Designing an antibody Fv against a Dyadobacter DUF2158 protein

How does an antibody grip a surface where histidines and hydrophobic side chains mingle with charges of both signs? Burying such a site displaces water, and any polar group covered along the way needs a new partner. The target posing this problem is a DUF2158 domain-containing protein from Dyadobacter sp. CECT 9275. All structures and binding effects here come from computation, not experiment.

Target sequence: MKVPNTFPRNYSNPEWCPIQIYRKGDTIVLKLNKYHVPLSPGAGNAMESEDHPILGKVILHFHPIANVVFVSLFGEVIRFNEDTCLN

Starting design: VH: QVQLQQSGAELAKPGASVNLSCKASGYTFTNYDIHWVKQRPGQGLEWIGYIWPLFDYTSYNQQFKDKATLTADKSSSTAYMQLSRLTYEDSSVYYCARSDIESDEYDGAMDVWGTGTTVTVSS VL: DVLMTQIPLSLPVSLGDQASISCRSSQNLLDDDGYSYLEWYLQKPGQSPKLLIYKVSNRFSGVPDRFSGSGSGTDFTLKISRVEAEDLGVYYCFQTLRDKLTFGSGTKLEIK

Predicted structure:
Amino acid sequence: MKVPNTFPRNYSNPEWCPIQIYRKGDTIVLKLNKYHVPLSPGAGNAMESEDHPILGKVILHFHPIANVVFVSLFGEVIRFNEDTCLN
Amino acid sequence: QVQLQQSGAELAKPGASVNLSCKASGYTFTNYDIHWVKQRPGQGLEWIGYIWPLFDYTSYNQQFKDKATLTADKSSSTAYMQLSRLTYEDSSVYYCARSDIESDEYDGAMDVWGTGTTVTVSS
Amino acid sequence: DVLMTQIPLSLPVSLGDQASISCRSSQNLLDDDGYSYLEWYLQKPGQSPKLLIYKVSNRFSGVPDRFSGSGSGTDFTLKISRVEAEDLGVYYCFQTLRDKLTFGSGTKLEIK
Repeated sequence: MKVPNTFPRNYSNPEWCPIQIYRKGDTIVLKLNKYHVPLSPGAGNAMESEDHPILGKVILHFHPIANVVFVSLFGEVIRFNEDTCLN
Repeated sequence: QVQLQQSGAELAKPGASVNLSCKASGYTFTNYDIHWVKQRPGQGLEWIGYIWPLFDYTSYNQQFKDKATLTADKSSSTAYMQLSRLTYEDSSVYYCARSDIESDEYDGAMDVWGTGTTVTVSS
Repeated sequence: DVLMTQIPLSLPVSLGDQASISCRSSQNLLDDDGYSYLEWYLQKPGQSPKLLIYKVSNRFSGVPDRFSGSGSGTDFTLKISRVEAEDLGVYYCFQTLRDKLTFGSGTKLEIK
């Protein structure tokens, strides 16, 4: 799994709110809109949440080479591209 | 045993298209990328692109983006490369190779290679 | 785009010699995670390429310890402490920084 080790990291998709991945203590947290969702290691090379009351279970799939993350949310898989510029 | 079995030699005319296959066995197909690499006779290796079969994500060398199309069939554990509008310069051996995207150990290194498919473009 | 330059293009040796092959990139290969994803491959005559070294200095499974990799930033080296006949072929460096994947031009290791 290629979870980033420098934070925060920002990702965008034209049809979705942007996401941010940041560190809070020893925990990796997904920020999606106003929601802040703790992540833990999942199956294979993924990070996943517990069931969130609004978002459900969220799964992030990182790639070791590509500047993308695939997010499983609301029964869909959404590609987010890493933003390489600050803001 | 981990194995990438590539399709047999292709003979094609200029302007045609060919489809090359790379069938994976002995491992979980969606845990690895499949890369494609070109080698002209007596020449070095050129990276063409890769596909991440789990999400059908492709990345291409810009020189090949209008030449090669990468697809994968998860149900048959097979990766495909279509080469279009063939020219004599497309005559080469084409390799497929996998790279691990699920562990931190090899981090995208191409650890298993197919034996190559020779494409000959001739009138 | 990242250019990978290998020196020398041809390296004639006697068996038992030490060999040293250089690979230079046009950009710093250090990724955000503190690693450089620089690899070495060997293609023996009539065979597919095989992975030798990943992340600059780590030997792939089954690779003899006479192979060692080193370097940082833009300059990388593959050394073979004592060349054996099975080591002959063409060596390629390869990098994967930020979805821009590039082979070096190759270095042919051959008997003089």

Numbering is sequential along each chain. Binder residues are labelled VH or VL, and each mutant is made from and compared with the running best, initially the starting design.

Is predicted binding enhanced by VH Y57E + VL R98H?

Prediction: No, greatly diminished. In CDR-H2, VH Y57 lies against target A66, V68, F70 and R79, while VL R98 in CDR-L3 hydrogen-bonds to target N67 and pairs with E82. The mutant has no reliable pose. Losing either the aromatic cover or the salt bridge could be responsible.

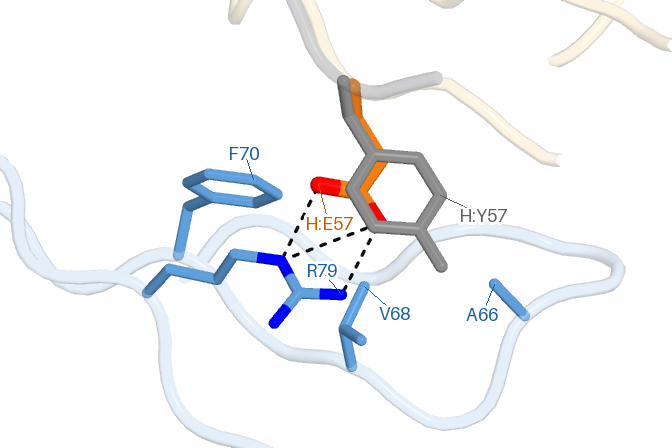
VH Y57E, with the old side chain gray, the new one orange, and target A66, V68, F70 and R79 blue. Throughout, dashed lines are the polar contacts of just the one model drawn; a bond that most other predictions lack is treated as absent in the text.

Does VH F55L + VL D33N weaken the modelled interaction?

Prediction: Yes, severely. VH F55 in CDR-H2 rests on target H61, F70 and V77, and VL D33 in CDR-L1 makes a backbone hydrogen bond to target N5. Leucine may be a poor substitute for a flat ring, though the mutant cannot be placed with confidence.

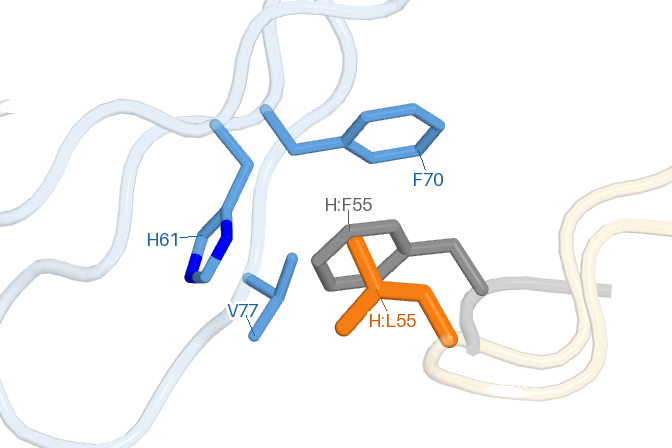
VH F55L beside target H61, F70 and V77.

Is VH Y50N + VH L54R + VH D107Q likely to make the binder stickier?

Prediction: No, likely far less sticky. The mutations remove the VH Y50 ring from target H63 and the VH D107 charge that pairs with target K2. VH L54 has no lasting contact to lose. No dependable complex emerges to help divide the blame.

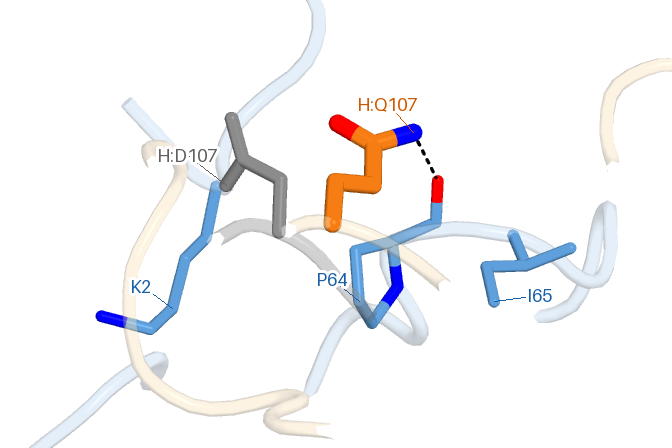
VH D107Q with target K2, P64 and I65.

Would VH W52L + VL D32N + VL D33Q be a stronger or a weaker candidate?

Prediction: Much weaker, it seems. VH W52 spans target H61, H63 and F70, VL D32 forms a salt bridge with target R9, and the VL D33 backbone bonds to target N5. The new arrangement is uncertain, but less ring surface and less negative charge are both plausible costs.

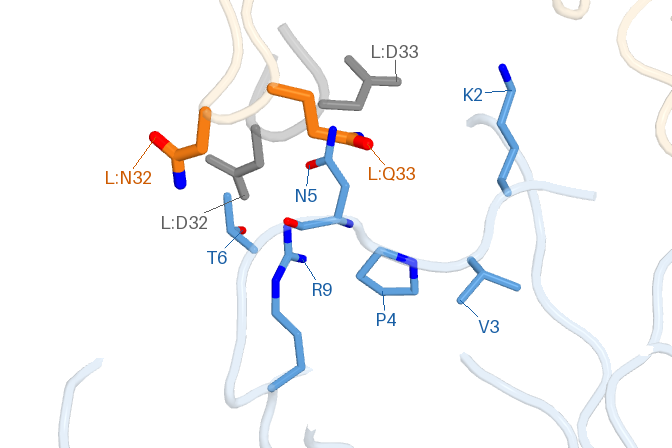
VL D32N + VL D33Q laid onto the earlier pose, near target N5, T6 and R9.

Which label is expected for VH E102G + VL R98K + VL K100R: beneficial, detrimental or neutral?

Prediction: Beneficial. In CDR-H3, VH E102 leans on target G44, which glycine only grazes. Lysine at VL 98 keeps the salt bridge to target E82 and stays near the like-charged R9, but loses the hydrogen bond to N67. Neither residue at VL 100 holds a contact. Elsewhere, VH I101 loses its bond to target N45 and VL T96 leaves target I65, so the contacts do not explain the gain. This mutant becomes the running best.

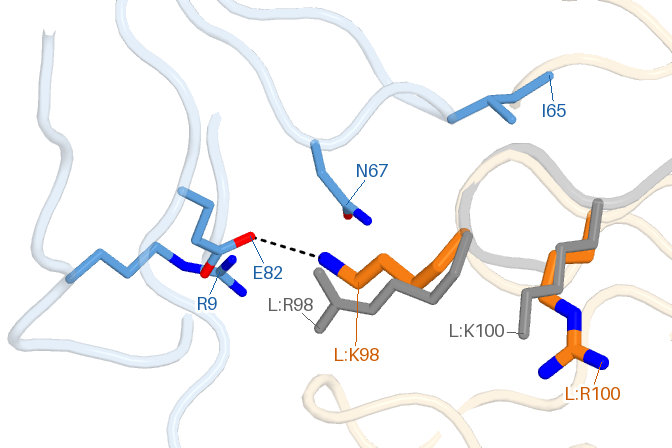
VL R98K + VL K100R with target R9, N67 and E82.

Is predicted binding enhanced by VH I101V + VH G108N + VL Y35D?

Prediction: Yes, enhanced. Valine at VH 101 preserves packing against target H63 and P64. Asparagine at VH 108 settles on target I65, which glycine only brushes. VL 35 has no stable contact either way. VL D33 also gains packing with target N5, and VL K98 is no longer close to target R9. Fuller packing and less repulsion may both help, and all three mutations carry forward.

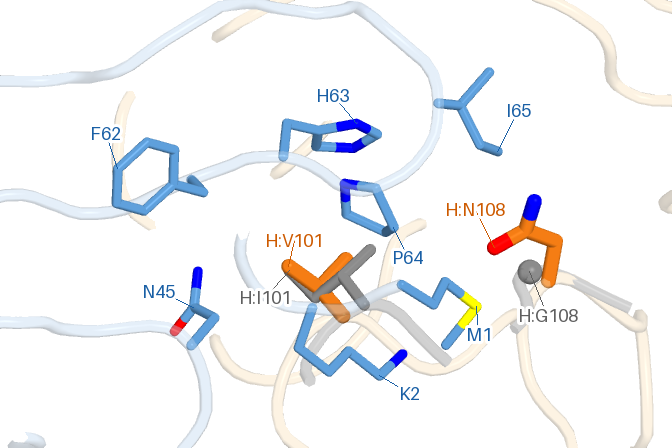
VH I101V + VH G108N beside target H63, P64 and I65.

Does VH F55L + VH V101F weaken the modelled interaction?

Prediction: Yes, sharply. VH 55 again loses the ring that covers target H61, F70 and V77, while phenylalanine at VH 101 may crowd target H63 and P64, where both valine and isoleucine fit. Without a trustworthy pose, either explanation stays open.

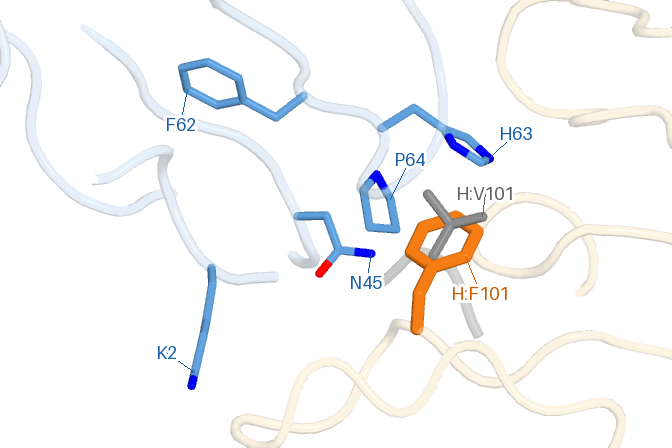
VH V101F near target F62, H63 and P64.

Is VH D33E likely to make the binder stickier?

Prediction: No, likely much less sticky. VH D33 in CDR-H1 both touches and hydrogen-bonds to target H63, and the mutant finds no convincing fit. This lone mutation keeps the charge and adds only a methylene, suggesting that the histidine needs its partner at a precise distance.

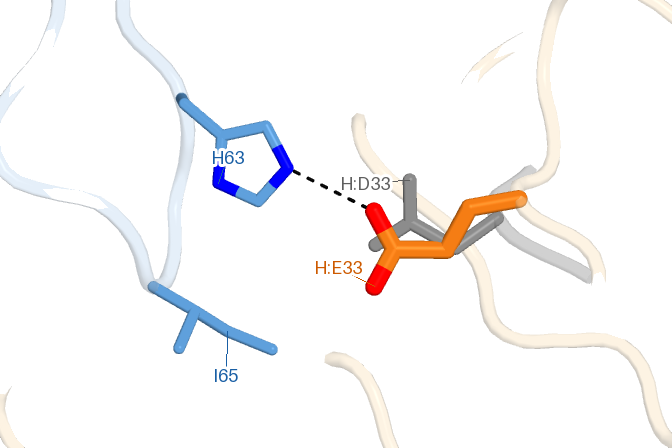
VH D33E beside target H63 and I65.

Would VH W52I + VH D100G be a stronger or a weaker candidate?

Prediction: Far weaker, it seems. The bound geometry becomes uncertain. Isoleucine, like leucine, probably cannot replace the broad VH W52 ring over target H61, H63 and F70. VH D100 only skims target P64, but glycine there could also loosen CDR-H3.

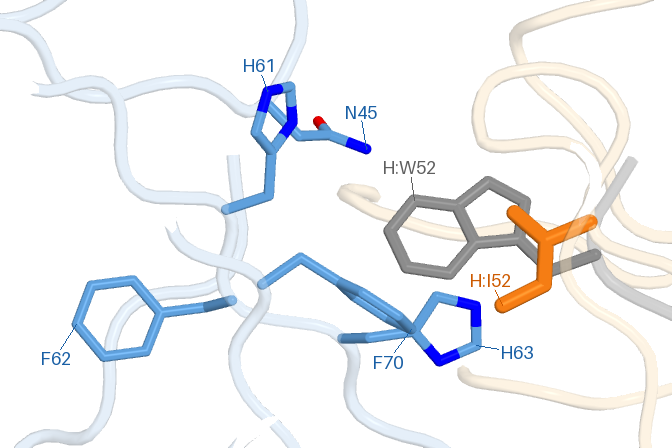
VH W52I with target H61, H63 and F70.

Which label is expected for VH Y106G: beneficial, detrimental or neutral?

Prediction: Beneficial. This CDR-H3 tyrosine has no steady partner on the target, and glycine scarcely reaches target K2. The gains appear nearby: VH D100 forms a salt bridge with target K2, VH D104 hydrogen-bonds to the target G44 backbone, and VH N108 meets target P64. Glycine probably lets the loop adopt a shape that brings these neighbours into reach. This is the new running best.

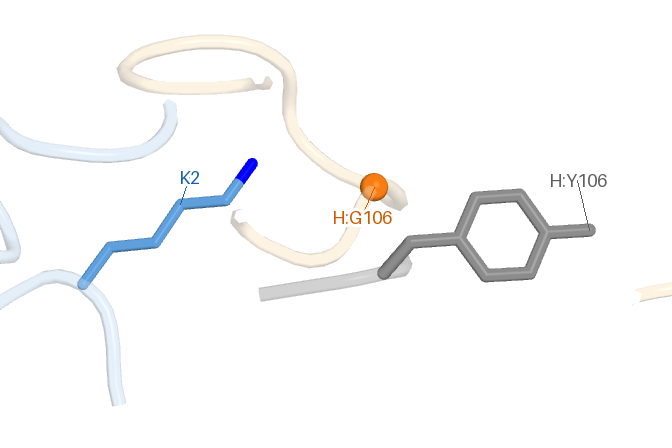
VH Y106G near target K2, with the old binder laid onto the new pose.

Is predicted binding enhanced by VH D33G + VH Y50R?

Prediction: No, greatly diminished. VH D33 hydrogen-bonds to target H63, and VH Y50 now lies against target H63 and I65. The mutant has no well-defined placement. Deleting the acid and swapping a ring for a positive charge plausibly spoils the histidine's surroundings.

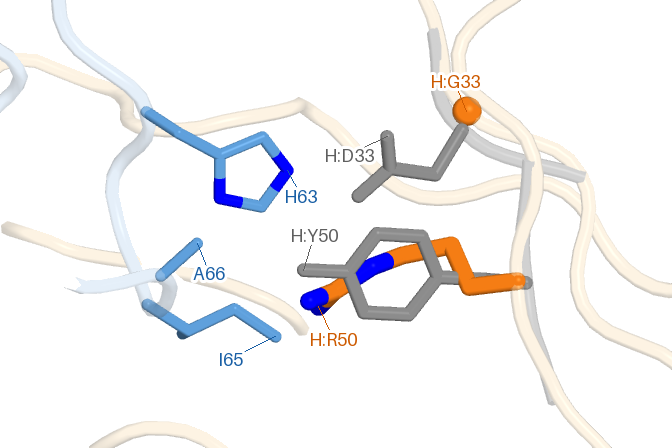
VH D33G + VH Y50R laid onto the earlier pose, beside target H63, I65 and A66.

Does VH F55Y + VH Y57S weaken the modelled interaction?

Prediction: Yes, by a wide margin. Both original rings contact the largely hydrophobic patch around target F70. Serine at VH 57 probably leaves part of it uncovered, and a hydroxyl at VH 55 may be awkward to bury, but no reliable structure separates these effects.

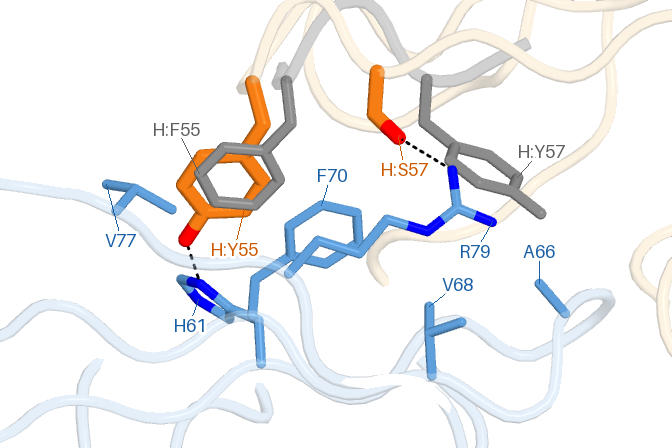
VH F55Y + VH Y57S with target H61, V68, F70 and V77.

Is VH S103Y + VH D104Y + VL K98M likely to make the binder stickier?

Prediction: No, likely far less sticky. VH 103 trades hydrogen bonds to target K2 for packing against G44, VH 104 loses its bond to the target G44 backbone, and the VH D100 salt bridge disappears. VL 98 makes only glancing contact before and after. Although VH V101 gains a backbone bond to target N45, bulky rings seem to disrupt this polar network.

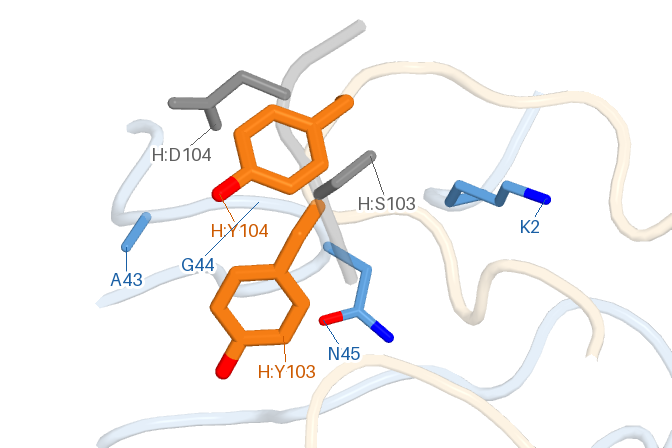
VH S103Y + VH D104Y near target K2, G44 and N45.

Would VH Y57E + VH G102A + VL D99E be a stronger or a weaker candidate?

Prediction: Much weaker, it seems. Glutamate at VH 57 still touches target F70 and forms a salt bridge with R79, but gives up A66 and V68. VL 99 loses its backbone hydrogen bond with target I65 and its packing against A66. VH 102 remains peripheral, while hydrogen bonds to target K2 and N5 vanish elsewhere. The new charge pair apparently cannot repay these losses.

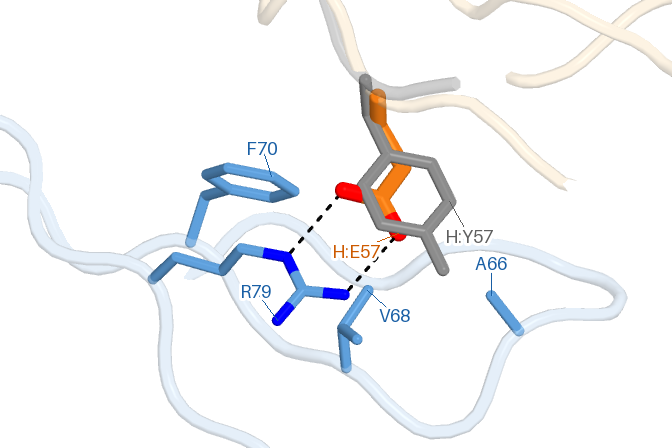
VH Y57E beside target A66, V68, F70 and R79.

Which label is expected for VH D100N + VH D104Q + VL T96D: beneficial, detrimental or neutral?

Prediction: Strongly detrimental. Replacing the CDR-H3 acids with amides removes the salt bridge to target K2 and the hydrogen bond to G44, and packing around target H63 thins. VL 96 still contacts target I65, but now puts a charge against that hydrophobic side chain, possibly adding to the cost.

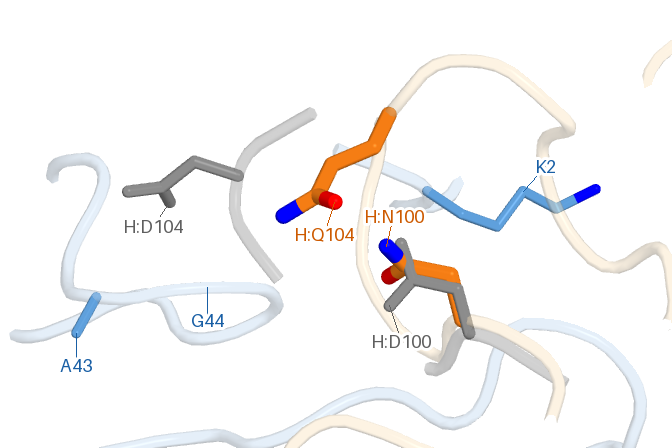
VH D100N + VH D104Q with target K2, A43 and G44.

Is predicted binding enhanced by VH Y57F + VH G102N + VH G106L?

Prediction: No, greatly diminished. Phenylalanine at VH 57 keeps tyrosine's packing partners, and asparagine at VH 102 turns light contact into packing with target G44 and a bond to the N45 backbone. Leucine at VH 106, however, loses touch with target K2. That lysine switches from VH D100 to VH D107 and loses a hydrogen bond with VH S103, while VH V101 leaves target H63. Replacing the glycines may reshape the loop unfavorably, though the missing hydroxyl could matter too.

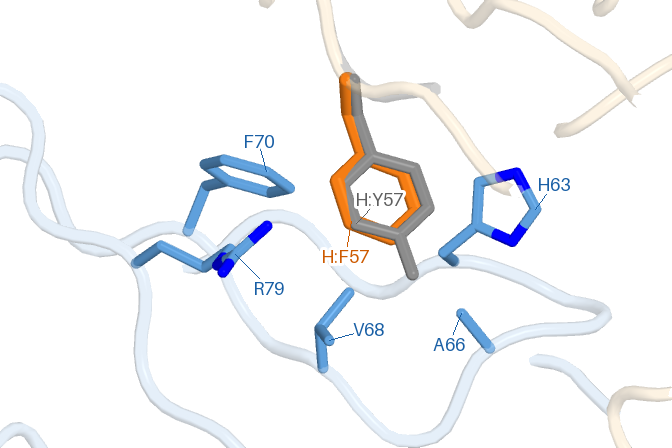
VH Y57F beside target A66, V68, F70 and R79.

Does VH N108Y + VL K55L weaken the modelled interaction?

Prediction: No, the interaction tightens. Asparagine at VH 108 rests on target P64, whereas tyrosine stretches across H63, P64 and I65. VL 55 in CDR-L2 gives up a faint contact with target M1, and VL Y37 gains packing against target I65. The broader ring is a plausible cause, but neither mutation is tested alone. Both are kept.

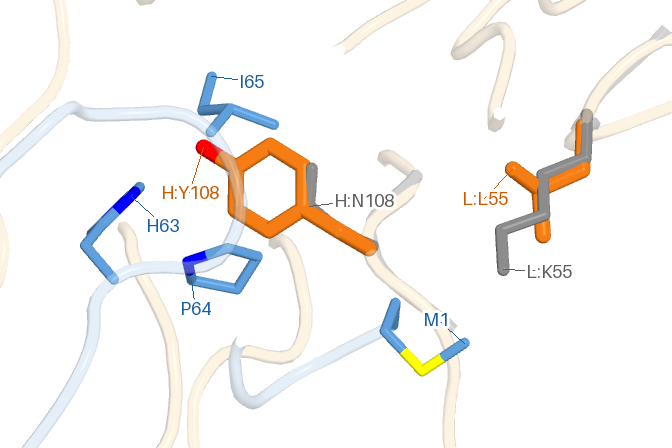
VH N108Y + VL K55L with target M1, H63, P64 and I65.

This mutant is the overall best, with a confidently modelled interface and far better predicted binding than the start. It carries VH I101V + E102G + Y106G + G108Y and VL Y35D + K55L + R98K + K100R.

Final design: VH: QVQLQQSGAELAKPGASVNLSCKASGYTFTNYDIHWVKQRPGQGLEWIGYIWPLFDYTSYNQQFKDKATLTADKSSSTAYMQLSRLTYEDSSVYYCARSDVGSDEGDYAMDVWGTGTTVTVSS VL: DVLMTQIPLSLPVSLGDQASISCRSSQNLLDDDGDSYLEWYLQKPGQSPKLLIYLVSNRFSGVPDRFSGSGSGTDFTLKISRVEAEDLGVYYCFQTLKDRLTFGSGTKLEIK

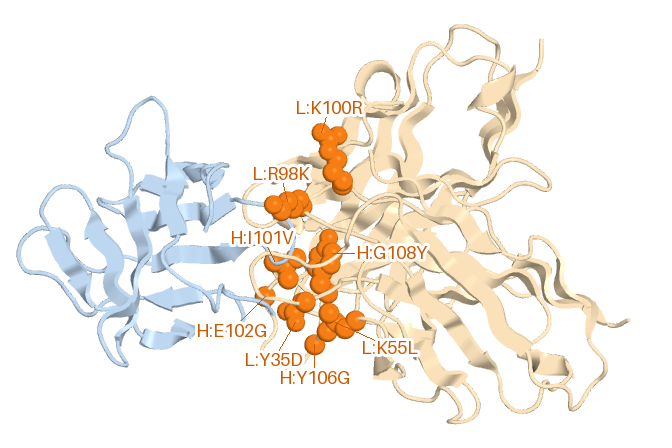
The final complex, with the target pale blue, the binder pale orange and side chains that differ from the start as orange spheres.

What, then, does this target want? The predictions favor aromatic cover for the strand surface around target H61, H63, V68 and F70, supplied by VH Y50, W52, F55 and Y57, although these rings are only ever changed alongside other residues. The case for a short acid, VH D33, against target H63 is more direct. Along target H63, P64 and I65, the favored design places a compact VH V101 and a broad VH Y108, with VL Y37, T96 and L101 around target I65 and VL D99 bonding to its backbone.

Toward target K2 and G44, the predictions favor a pliable, polar CDR-H3, with acids at VH 100 and 104, serine at VH 103, and glycine at VH 102 and especially VH 106. Another acid, VL D33, engages target N5, T6 and R9. The predictions argue against shrinking the CDR-H2 rings, lengthening VH D33, neutralizing VH D100 and D104, or loading the middle of CDR-H3 with bulky side chains.